# Swapping side chains on a nanobody against an LppX_LprAFG lipoprotein

The target was an LppX_LprAFG lipoprotein from Halobacteriales.

Target sequence, possibly a single domain: MVLVALVLTSGCSFLGGDATPTEPDESPTATSTPTTSPTVTPTATPSEYPAGYSDSGVTDAETALSTHVDTLVDRQSFVVDINGSVAAGNGTRALRQLQSIDVDDERGIVAVNGTSGVERVTYFADGKRYLRVDPPGENNTRYNVTNATLEPRGFAGGGFLAPILTNVTFGGANETETENGTFYAYRSTEVDRSVFPTLFGPSVNPENVTRFEAGIVVDESGIVRRASYQAFVDRGDEQLFVRLDLRTYGIDEATISPPTWLDEAEAQS

Starting nanobody, numbered sequentially along the chain: QLQLVESGGGLVQAGGSMRLSCAASRNITNYIMGWHRQAPGKQRELVAKIIPKFTIYADSVKGRFTISRDNTKNTVYLQMNSLKVEDTAVYYCAADNVGKIEPYWGQGTQVTVSS

Here is the predicted structure of the unmutated complex.
């Protein structure tokens, strides 16, 4: 029930590593991925793999992650779209976190629709953070406006990707040609089960997670275009099937219109 | 490359039943198989999904539709009962797995429910 919402909460903090307020500043540890180590230097080899990847799997998770984030934040705009579902015997609950950013205009929007039906929209512009929260059912919309710096790195989905890249062992690459270019696809072969509370919620006992599978699809520049994971989770009185799916798109094409409710949010703050 | 071919669509009266089939060109055991539909002027929507040990249905079809699979024939079925005019759509078979950029889709089969 709360499982998928907890995963989103832990992975969808606006600044990526912002899952805790003590790290709004970010990422001293992100600086420990001093991506200076990524030899983004074009290789001379005939078969090139994105930085941190090889024909046999993910070889440097830190480099793979930093390349994804650094490449995205150098673009004009992008979208990271995270969809999740929890299937149980009596129905399916869905969640979505849609993150859109225009890096050049310093505007960002995060829309969250959680499994409990609470809808939340956060809009960043002009040094401010505008929050709208809609609880399910009644007309009980709440607003909050604070001063906040837009941090483009927080829109890249790093909080979702990091535990996967770090704790999952992947097998060999499978190249996929699409009309949108060539992608390198990797599927899990092993997983460090200690990651399951991070992936499925802090109350999850790793012993109760079965049939874990994960996949990553990365493009030639090192942007993760899809990352997904799924498993069965036993909760004593029922078995759940949980799947989360991140997609990256709208690169240099995303646009952000200011929400219509900004004046109301200002009035209430 | 996996190819999917749907069959079994056609014209049926409201209240009637129909069974769709989706034949896959290769083994589908490791895929999450599903049926989606698209009515004229509408977006494609999920109808049903089948995962090992689970089936998932859209609320609008729950109790009326049943998805099943026969891995020995590489085939997925959608049994549709108590059909309504609003079930009229092109029905698509889909096959998805982690580590793919896009699902495989069939070309679709038309279902038309007359009142």
């Amino acid at each position: 029930m709360v499982l998928v919402a907890l995963v989103l909460t832990s992975g969808c903090s606006f600044l990526g590593g912002d899952a805790t307020p003590t790290e709004p500043d970010e990422s001293p540890t992100a600086t420990s991925t001093p991506t200076t180590s990524p030899t983004v230097t074009p290789t001379a080899t005939p078969s090139e793999y994105p930085a941190g990847y090889s024909d046999s799997g993910v070889t440097d998770a830190e480099t793979a992650l930093s390349t994804h984030v650094d490449t995205l934040v150098d673009r004009q705009s992008f979208v990271v779209d995270i969809n999740g579902s929890v299937a149980a015997g009596n129905g399916t609950r869905a969640l979505r976190q849609l993150q859109s950013i225009d890096v050049d205009d310093e505007r960002g929007i995060v829309a969250v629709n959680g499994t409990s039906g609470v809808e939340r929209v956060t809009y960043f512009a002009d040094g401010k953070r505008y929050l709208r929260v809609d609880p399910p059912g009644e007309n009980n919309t709440r607003y909050n406006v604070t001063n906040a710096t837009l941090e483009p790195r927080g829109f890249a989905g790093g909080g979702f990707l990091a535990p996967i890249l770090t704790n999952v062992t992947f097998g060999g690459a499978n190249e996929t040609e699409t009309e949108n270019g060539t992608f390198y696809a990797y599927r899990s072969t092993e997983v460090d089960r200690s990651v399951f509370p991070t992936l499925f919620g802090p109350s999850v006992n790793p012993e109760n997670v079965t049939r874990f599978e994960a996949g990553i699809v990365v493009d030639e520049s090192g942007i993760v275009r899809r990352a997904s994971y799924q498993a069965f989770v036993d909760r004593g009185d029922e078995q759940l099937f949980v799947r989360l799916d991140l997609r990256t798109y709208g690169i240099d094409e995303a646009t952000i219109s200011p929400p219509t409710w900004l004046d109301e949010a200002e009035a209430q703050s | 490359q996996l190819q999917l071919v749907e069959s079994g669509g056609g014209l049926v009266q409201a209240g009637g039943s129909m069974r769709l089939s989706c034949a896959a060109s290769r083994n589908i055991t490791n895929y999450i198989m599903g049926w989606h539909r698209q009515a004229p002027g509408k977006q494609r929507e999920l109808v049903a999904k089948i995962i090992p040990k689970f089936t998932i249905y859209a609320d609008s079809v729950k109790g009326r539709f049943t998805i099943s699979r026969d891995n020995t024939k590489n085939t997925v079925y959608l049994q549709m009962n108590s059909l309504k005019v609003e079930d009229t759509a092109v029905y698509y078979c889909a096959a998805d797995n982690v580590g793919k950029i896009e699902p495989y889709w069939g070309q679709g089969t038309q279902v038309t429910v007359s009142s």

All structures and binding effects described here were computed, and none were measured.

## Trial 1: F54N/D96Q

Once F54N/D96Q was in the sequence, predicted affinity was far lower than at the start. The binder's F54, in CDR2, had rested against target F241, while D96 in CDR3 had formed salt bridges with target R226 and R243.

The variant could not be placed reliably on the target. Losing either the aromatic ring or the negative charge could explain that. The starting design remained the current lead.

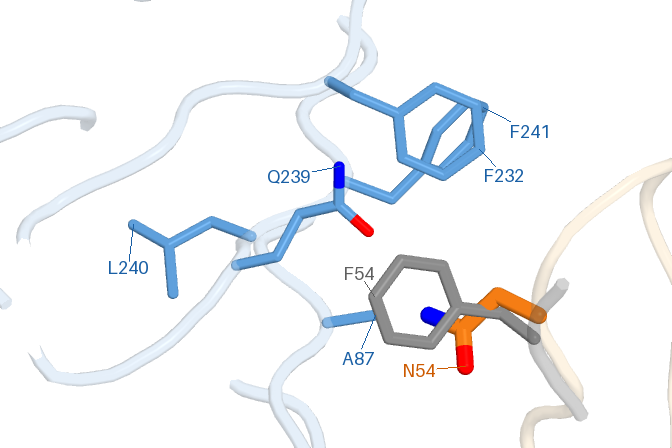
F54N overlaid on the earlier pose, with the old side chain gray, the new one orange, and target residues including F232 and F241 blue. Dashes in these pictures mark polar contacts in a single prediction; the text goes by what most predictions agree on, which may be fewer bonds.

## Trial 2: I51D/N97E

I51D/N97E was flagged as probably binding much more loosely than the current lead, and was dropped. I51 in CDR2 had leaned on target F241, whereas N97 in CDR3 had only grazed target R187, E213 and R226.

No dependable binding arrangement emerged. Both acids were plausible culprits, one replacing a hydrophobic contact and the other landing near the target's negative E213.

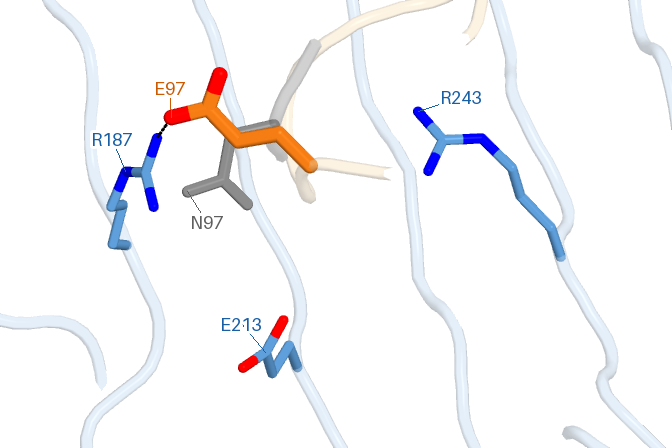
N97E with target R187, E213 and R243.

## Trial 3: T29R/I101L

The predicted effect of T29R/I101L was stronger binding, and this variant became the current lead. Position 29 in CDR1 made no consistent target contact as either threonine or arginine. In CDR3, L101 did what I101 had done, nestling against target F183, V217 and R225 and hydrogen bonding through its backbone to target R247.

Leucine's shape may have suited that patch better, but the unchanged contacts did not explain the gain.

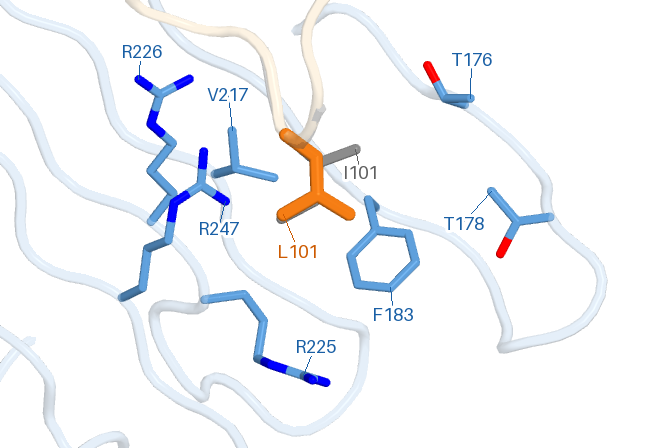
I101L among target residues including F183, V217, R225 and R247.

## Trial 4: P52N/I56E

Given P52N/I56E, the variant was expected to surpass the current lead in binding, and both CDR2 swaps were carried forward. Binder position 52 shifted its contact from target R211 to F232, and position 56 from target A87 to T92.

Elsewhere on the binder, N30 gained a hydrogen bond to target R211 and F54 reached target A87. Less favorably, K53 lost its hydrogen bond to target Q239, and R29 approached the target's positive R211. Removing proline may have let the loop settle differently, though neither swap was tested alone.

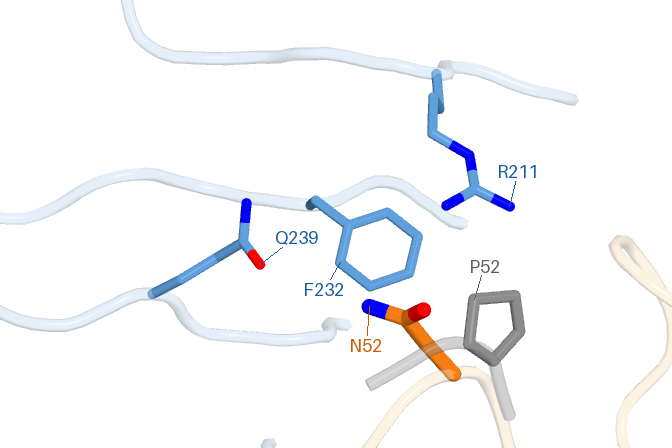
P52N with target R211, F232 and Q239.

## Trial 5: R29T/V98I

In the R29T/V98I variant, the binder's modelled hold on the target was much weaker, so the current lead stayed. T29 removed the positive charge near target R211 but made only glancing contact. In CDR3, V98 had fitted against target E213, A214, G215, S228 and Q230, and I98 kept all but G215.

Binder N97 traded a hydrogen bond with target Q230 for one with R187, and binder F54 lost target L240. The larger isoleucine may have crowded a shallow site, although losing R29 could also have mattered.

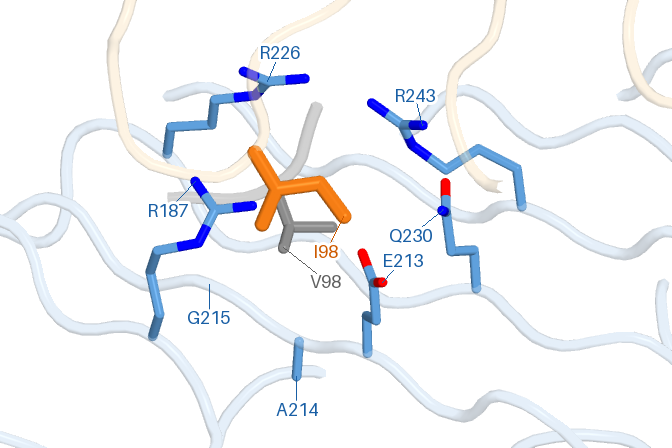
V98I beside target residues including E213, A214, G215 and Q230.

## Trial 6: F54T/G99N

With F54T/G99N in place, computed affinity was lower, and neither swap was kept. The binder's F54 had spread across target A87, A88, F232, L240 and F241. T54 instead touched target A87 and G91 and hydrogen bonded to the G89 backbone.

N99 in CDR3 lay against target R187, which glycine had only skimmed. Binder R26 also approached that like charge, while R29 leaned on target R211 and N30 exchanged its bond with R211 for a backbone bond to target Q230. The new contacts probably could not replace the ring's broad hydrophobic coverage.

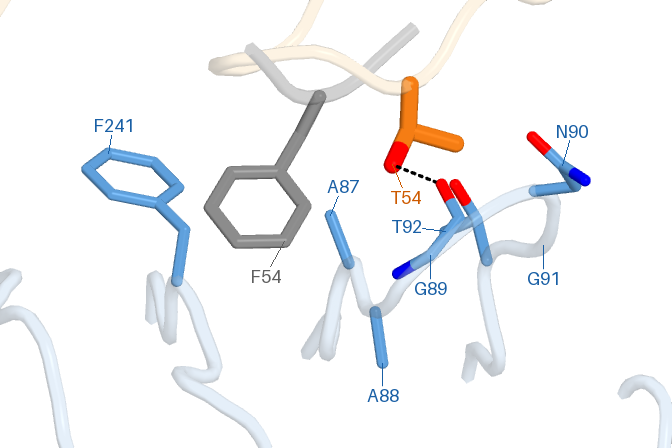
F54T with target residues including A87, G89, G91 and F241.

## Trial 7: R29K/N52P

The prediction flagged R29K/N52P as probably looser than the current lead, and it was set aside. The binder's R29 had sat near target R211, whereas K29 found no lasting partner. Binder P52 touched target F232, just as N52 had.

These contacts offered little explanation, though the result agreed with trial 4 in suggesting that asparagine suited this loop better than proline.

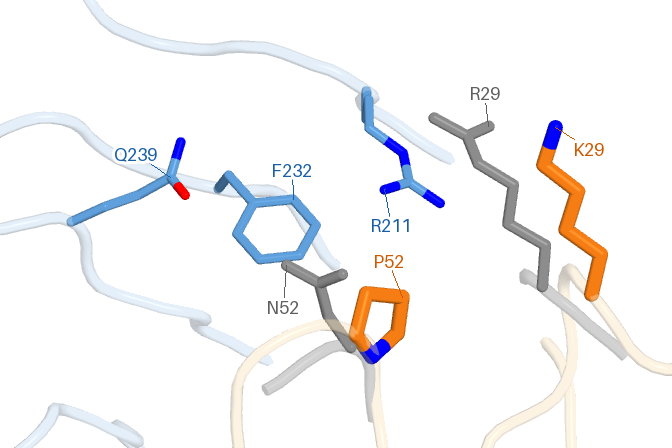
N52P and R29K with target R211, F232 and Q239.

## Trial 8: D96W/K100I

The expected effect of D96W/K100I was far weaker binding, leaving the current lead in place. The binder's D96 had paired with target R226 and R243, and the backbone of binder K100 had bonded to that same R226.

The variant gave no trustworthy complex. Isoleucine can still offer a backbone hydrogen bond, so suspicion fell mainly on the bulky, uncharged tryptophan, which cannot form salt bridges.

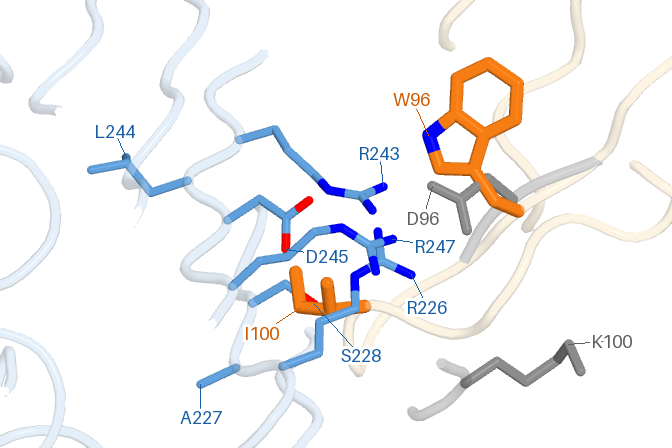
K100I and D96W overlaid on the earlier pose, near target R226, R243 and D245.

## Trial 9: I51V/E102D

Given I51V/E102D, the variant was expected to bind about as well as the current lead, which was retained. Binder V51 preserved isoleucine's contact with target F241, and D102 in CDR3 only brushed target R247, as E102 had.

Each swap removed one carbon while keeping the side chain's character, which probably explained the tolerance.

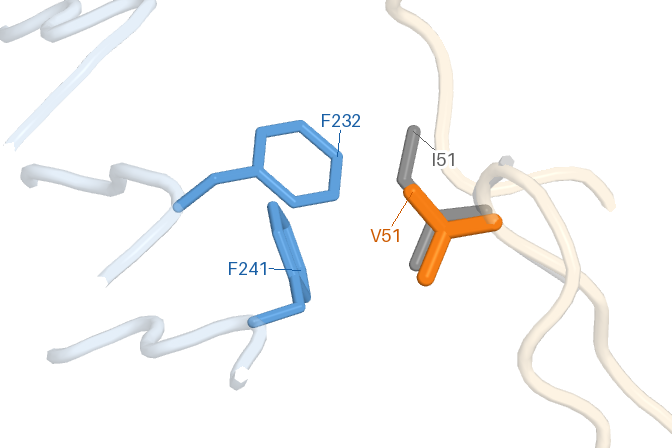
I51V beside target F232 and F241.

## Trial 10: I51L/V98R

In the I51L/V98R variant, the predicted grip on the target was far weaker, and both swaps were discarded. Binder I51 had met target F241, and V98 had sat close against the target's strands around A214, G215 and S228.

The new complex was too uncertain to read. Leucine was a conservative change, so the likelier problem was putting a long, charged arginine in valine's compact site.

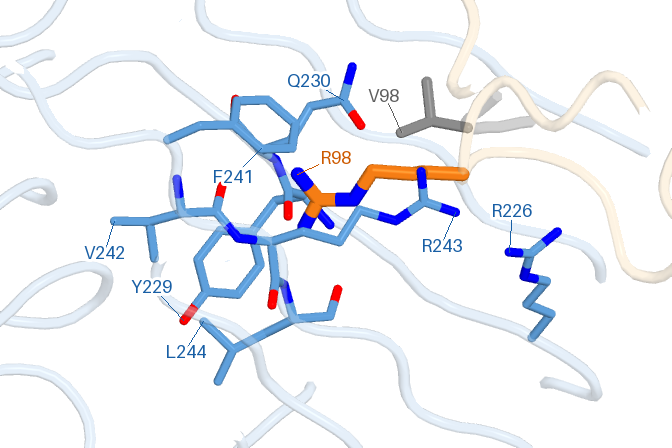
V98R overlaid on the earlier pose, near target R226, Q230, F241 and R243.

## Trial 11: N97A/V98P

Once N97A/V98P was introduced, predicted affinity was higher, making this the current lead. Binder A97 gave up asparagine's hydrogen bond to target Q230 and only lightly touched target R226 and R243. P98 kept valine's contacts with target E213, A214, S228 and Q230, though not G215. The backbone of binder N30 gained a bond to target Q230.

Proline is compact and restricts backbone motion, so it may have steadied CDR3 in a suitable shape. Its contribution could not be separated from alanine's.

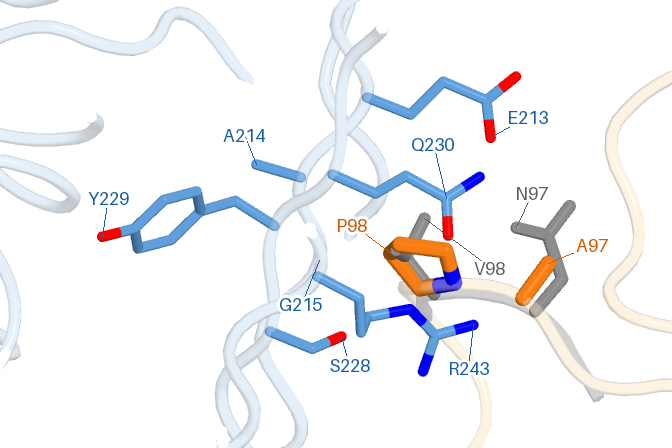
V98P and N97A with target residues including E213, S228, Q230 and R243.

## Trial 12: I32S/P98W

I32S/P98W was predicted to be much looser than the current lead and went no further. I32 in CDR1 had pressed against target F241, while P98 had occupied the site around target A214 and S228.

No convincing bound structure was found. Serine may have left the target's aromatic ring less covered, and tryptophan was probably too large for proline's place.

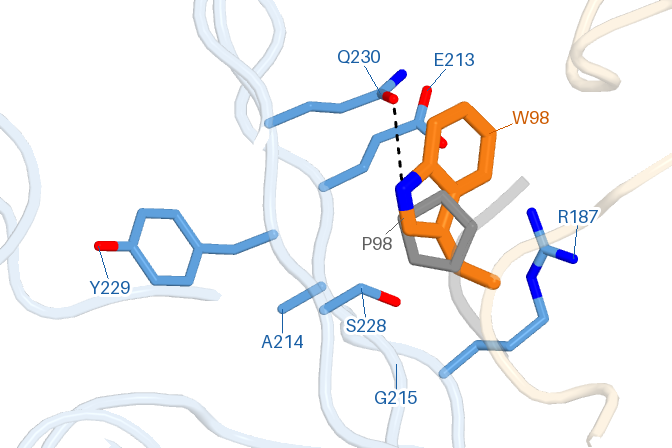
P98W with target residues including E213, A214, S228 and Q230.

## Trial 13: R29Y/K100L

The computed effect of R29Y/K100L was binding neither clearly stronger nor weaker, so the current lead stood. Binder R29 had by now settled against target R211, with a backbone hydrogen bond despite their like charges. Y29 also touched and bonded to it, and binder L100 preserved the backbone bond to target R226.

Binder N30 lost its bonds to target E213 and Q230, while D96 was no longer close to the target's negative D245. Reduced repulsion and lost hydrogen bonds may have roughly cancelled.

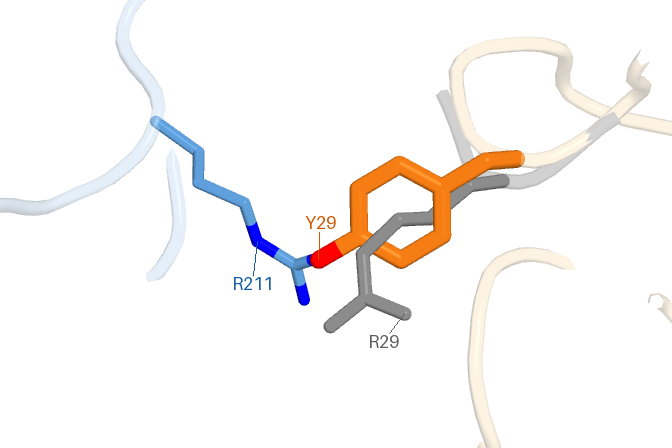
R29Y beside target R211.

## Trial 14: N52R/K100W

Given N52R/K100W, binding was expected to fall short of the current lead, and the pair was not kept. Binder R52 still touched target F232 but also pressed its positive charge against target R211. W100 retained the backbone bond to target R226.

In CDR1, R29 lost its backbone bond to target R211 and N30 lost its hold on target E213. Another arginine near R211 plausibly disturbed this network, although the tryptophan may have contributed.

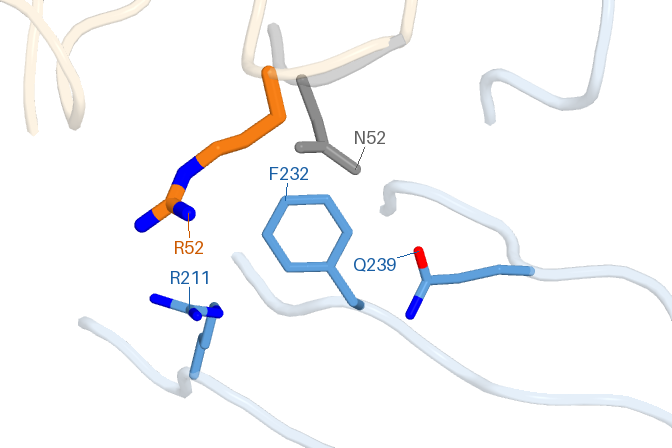
N52R with target R211, F232 and Q239.

## Trial 15: K53S/F54Y

In the K53S/F54Y variant, the modelled hold was much weaker, and the current lead was unchanged. Binder K53 had only grazed target Q239, and S53 had no regular partner. Y54 kept phenylalanine's contacts with target A87, A88 and F241, reached G89 and bonded to the Q239 backbone, but lost target F232 and L240.

Accommodating the hydroxyl may have drawn the ring off part of its hydrophobic bed.

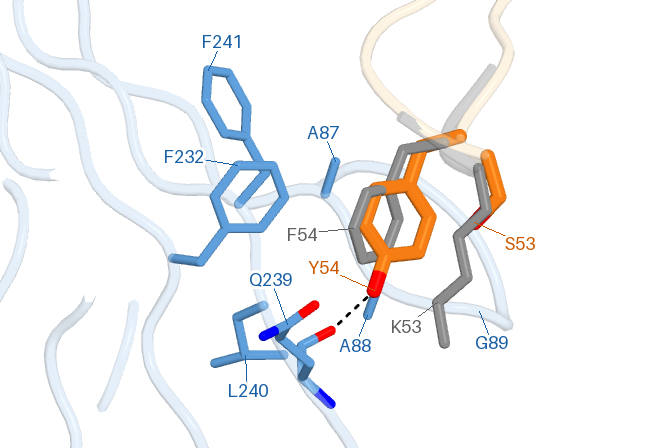
F54Y and K53S with target residues including F232, Q239, L240 and F241.

## Trial 16: E56D/G99Y

With E56D/G99Y in the sequence, predicted affinity was essentially unchanged, and neither swap was adopted. Either acid at binder position 56 made only faint contact with target T92. Y99 lay against target R187 and hydrogen bonded to it, where glycine had hardly engaged.

Binder A97 gained a backbone bond to target R226, but N30 lost its bond to target E213, perhaps offsetting the additions.

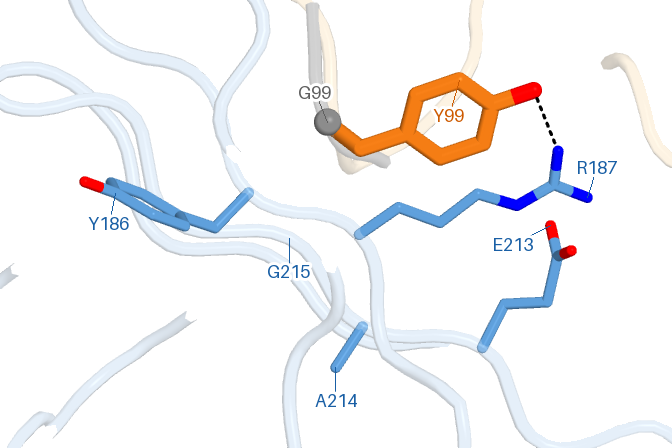
G99Y near target Y186, R187 and E213.

## Trial 17: F54Y/G99Q

The prediction flagged F54Y/G99Q as probably far looser than the current lead, which stayed. Binder Y54 again bonded to the backbone of target Q239 and lost L240, though this time it kept F232. Q99 rested on target R187. Binder A97 gained a backbone bond to target R226, R29 lost one to target R211, and D96 no longer sat near target D245.

Both Y54 variants fared poorly with different accompanying swaps, pointing toward tyrosine as the liability, possibly through the lost contact with target L240.

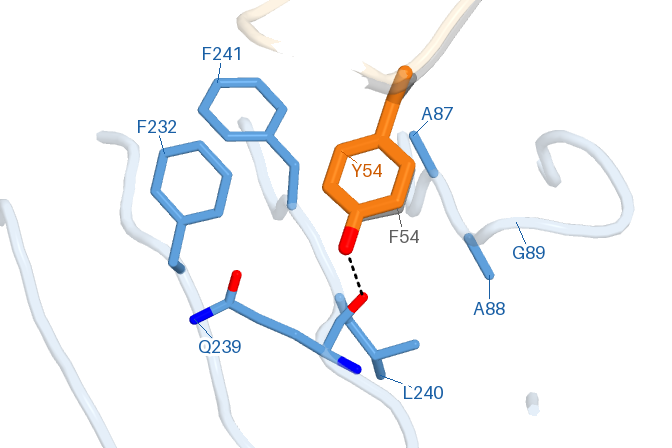
F54Y among target residues including A87, F232, Q239 and L240.

## What the predictions favor

The best design overall came from trial 11. It carried T29R/P52N/I56E/N97A/V98P/I101L and was predicted to bind far better than the start.

Final sequence: QLQLVESGGGLVQAGGSMRLSCAASRNIRNYIMGWHRQAPGKQRELVAKIINKFTEYADSVKGRFTISRDNTKNTVYLQMNSLKVEDTAVYYCAADAPGKLEPYWGQGTQVTVSS

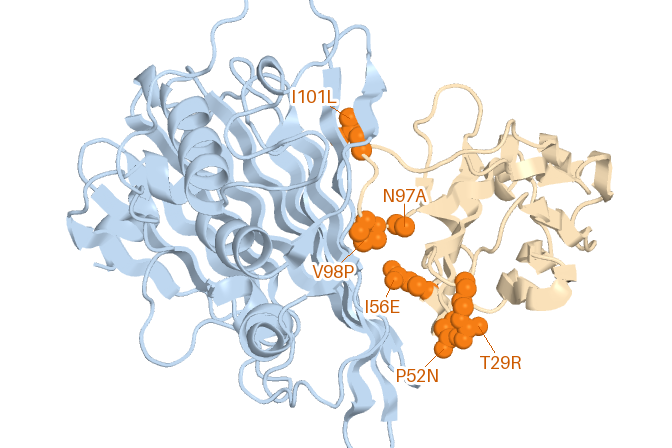
The whole final complex, with the target pale blue, the binder pale orange, and side chains that differ from the start as orange spheres.

The predictions favor hydrophobic cover for target F241 and its neighbors, supplied by binder I32, I51 and F54. Valine appeared acceptable at 51, but every variant that replaced F54 fell behind, even with tyrosine.

In CDR3, they favor aspartate at 96 facing target R226 and R243, a compact proline or valine at 98, and an aliphatic residue such as leucine at 101 against target F183 and V217. Binder position 100 worked through its backbone, and leucine appeared able to replace lysine there. Near target R211, the preferred arrangement had asparagine at binder position 52, arginine or tyrosine at 29, and N30 supplying hydrogen bonds.

Because swaps came in pairs, these preferences remain inferences. Together they argue against polar replacements at binder positions 32, 51 and 54, removing the charge at 96, adding bulk at 98, and placing another positive charge beside target R211.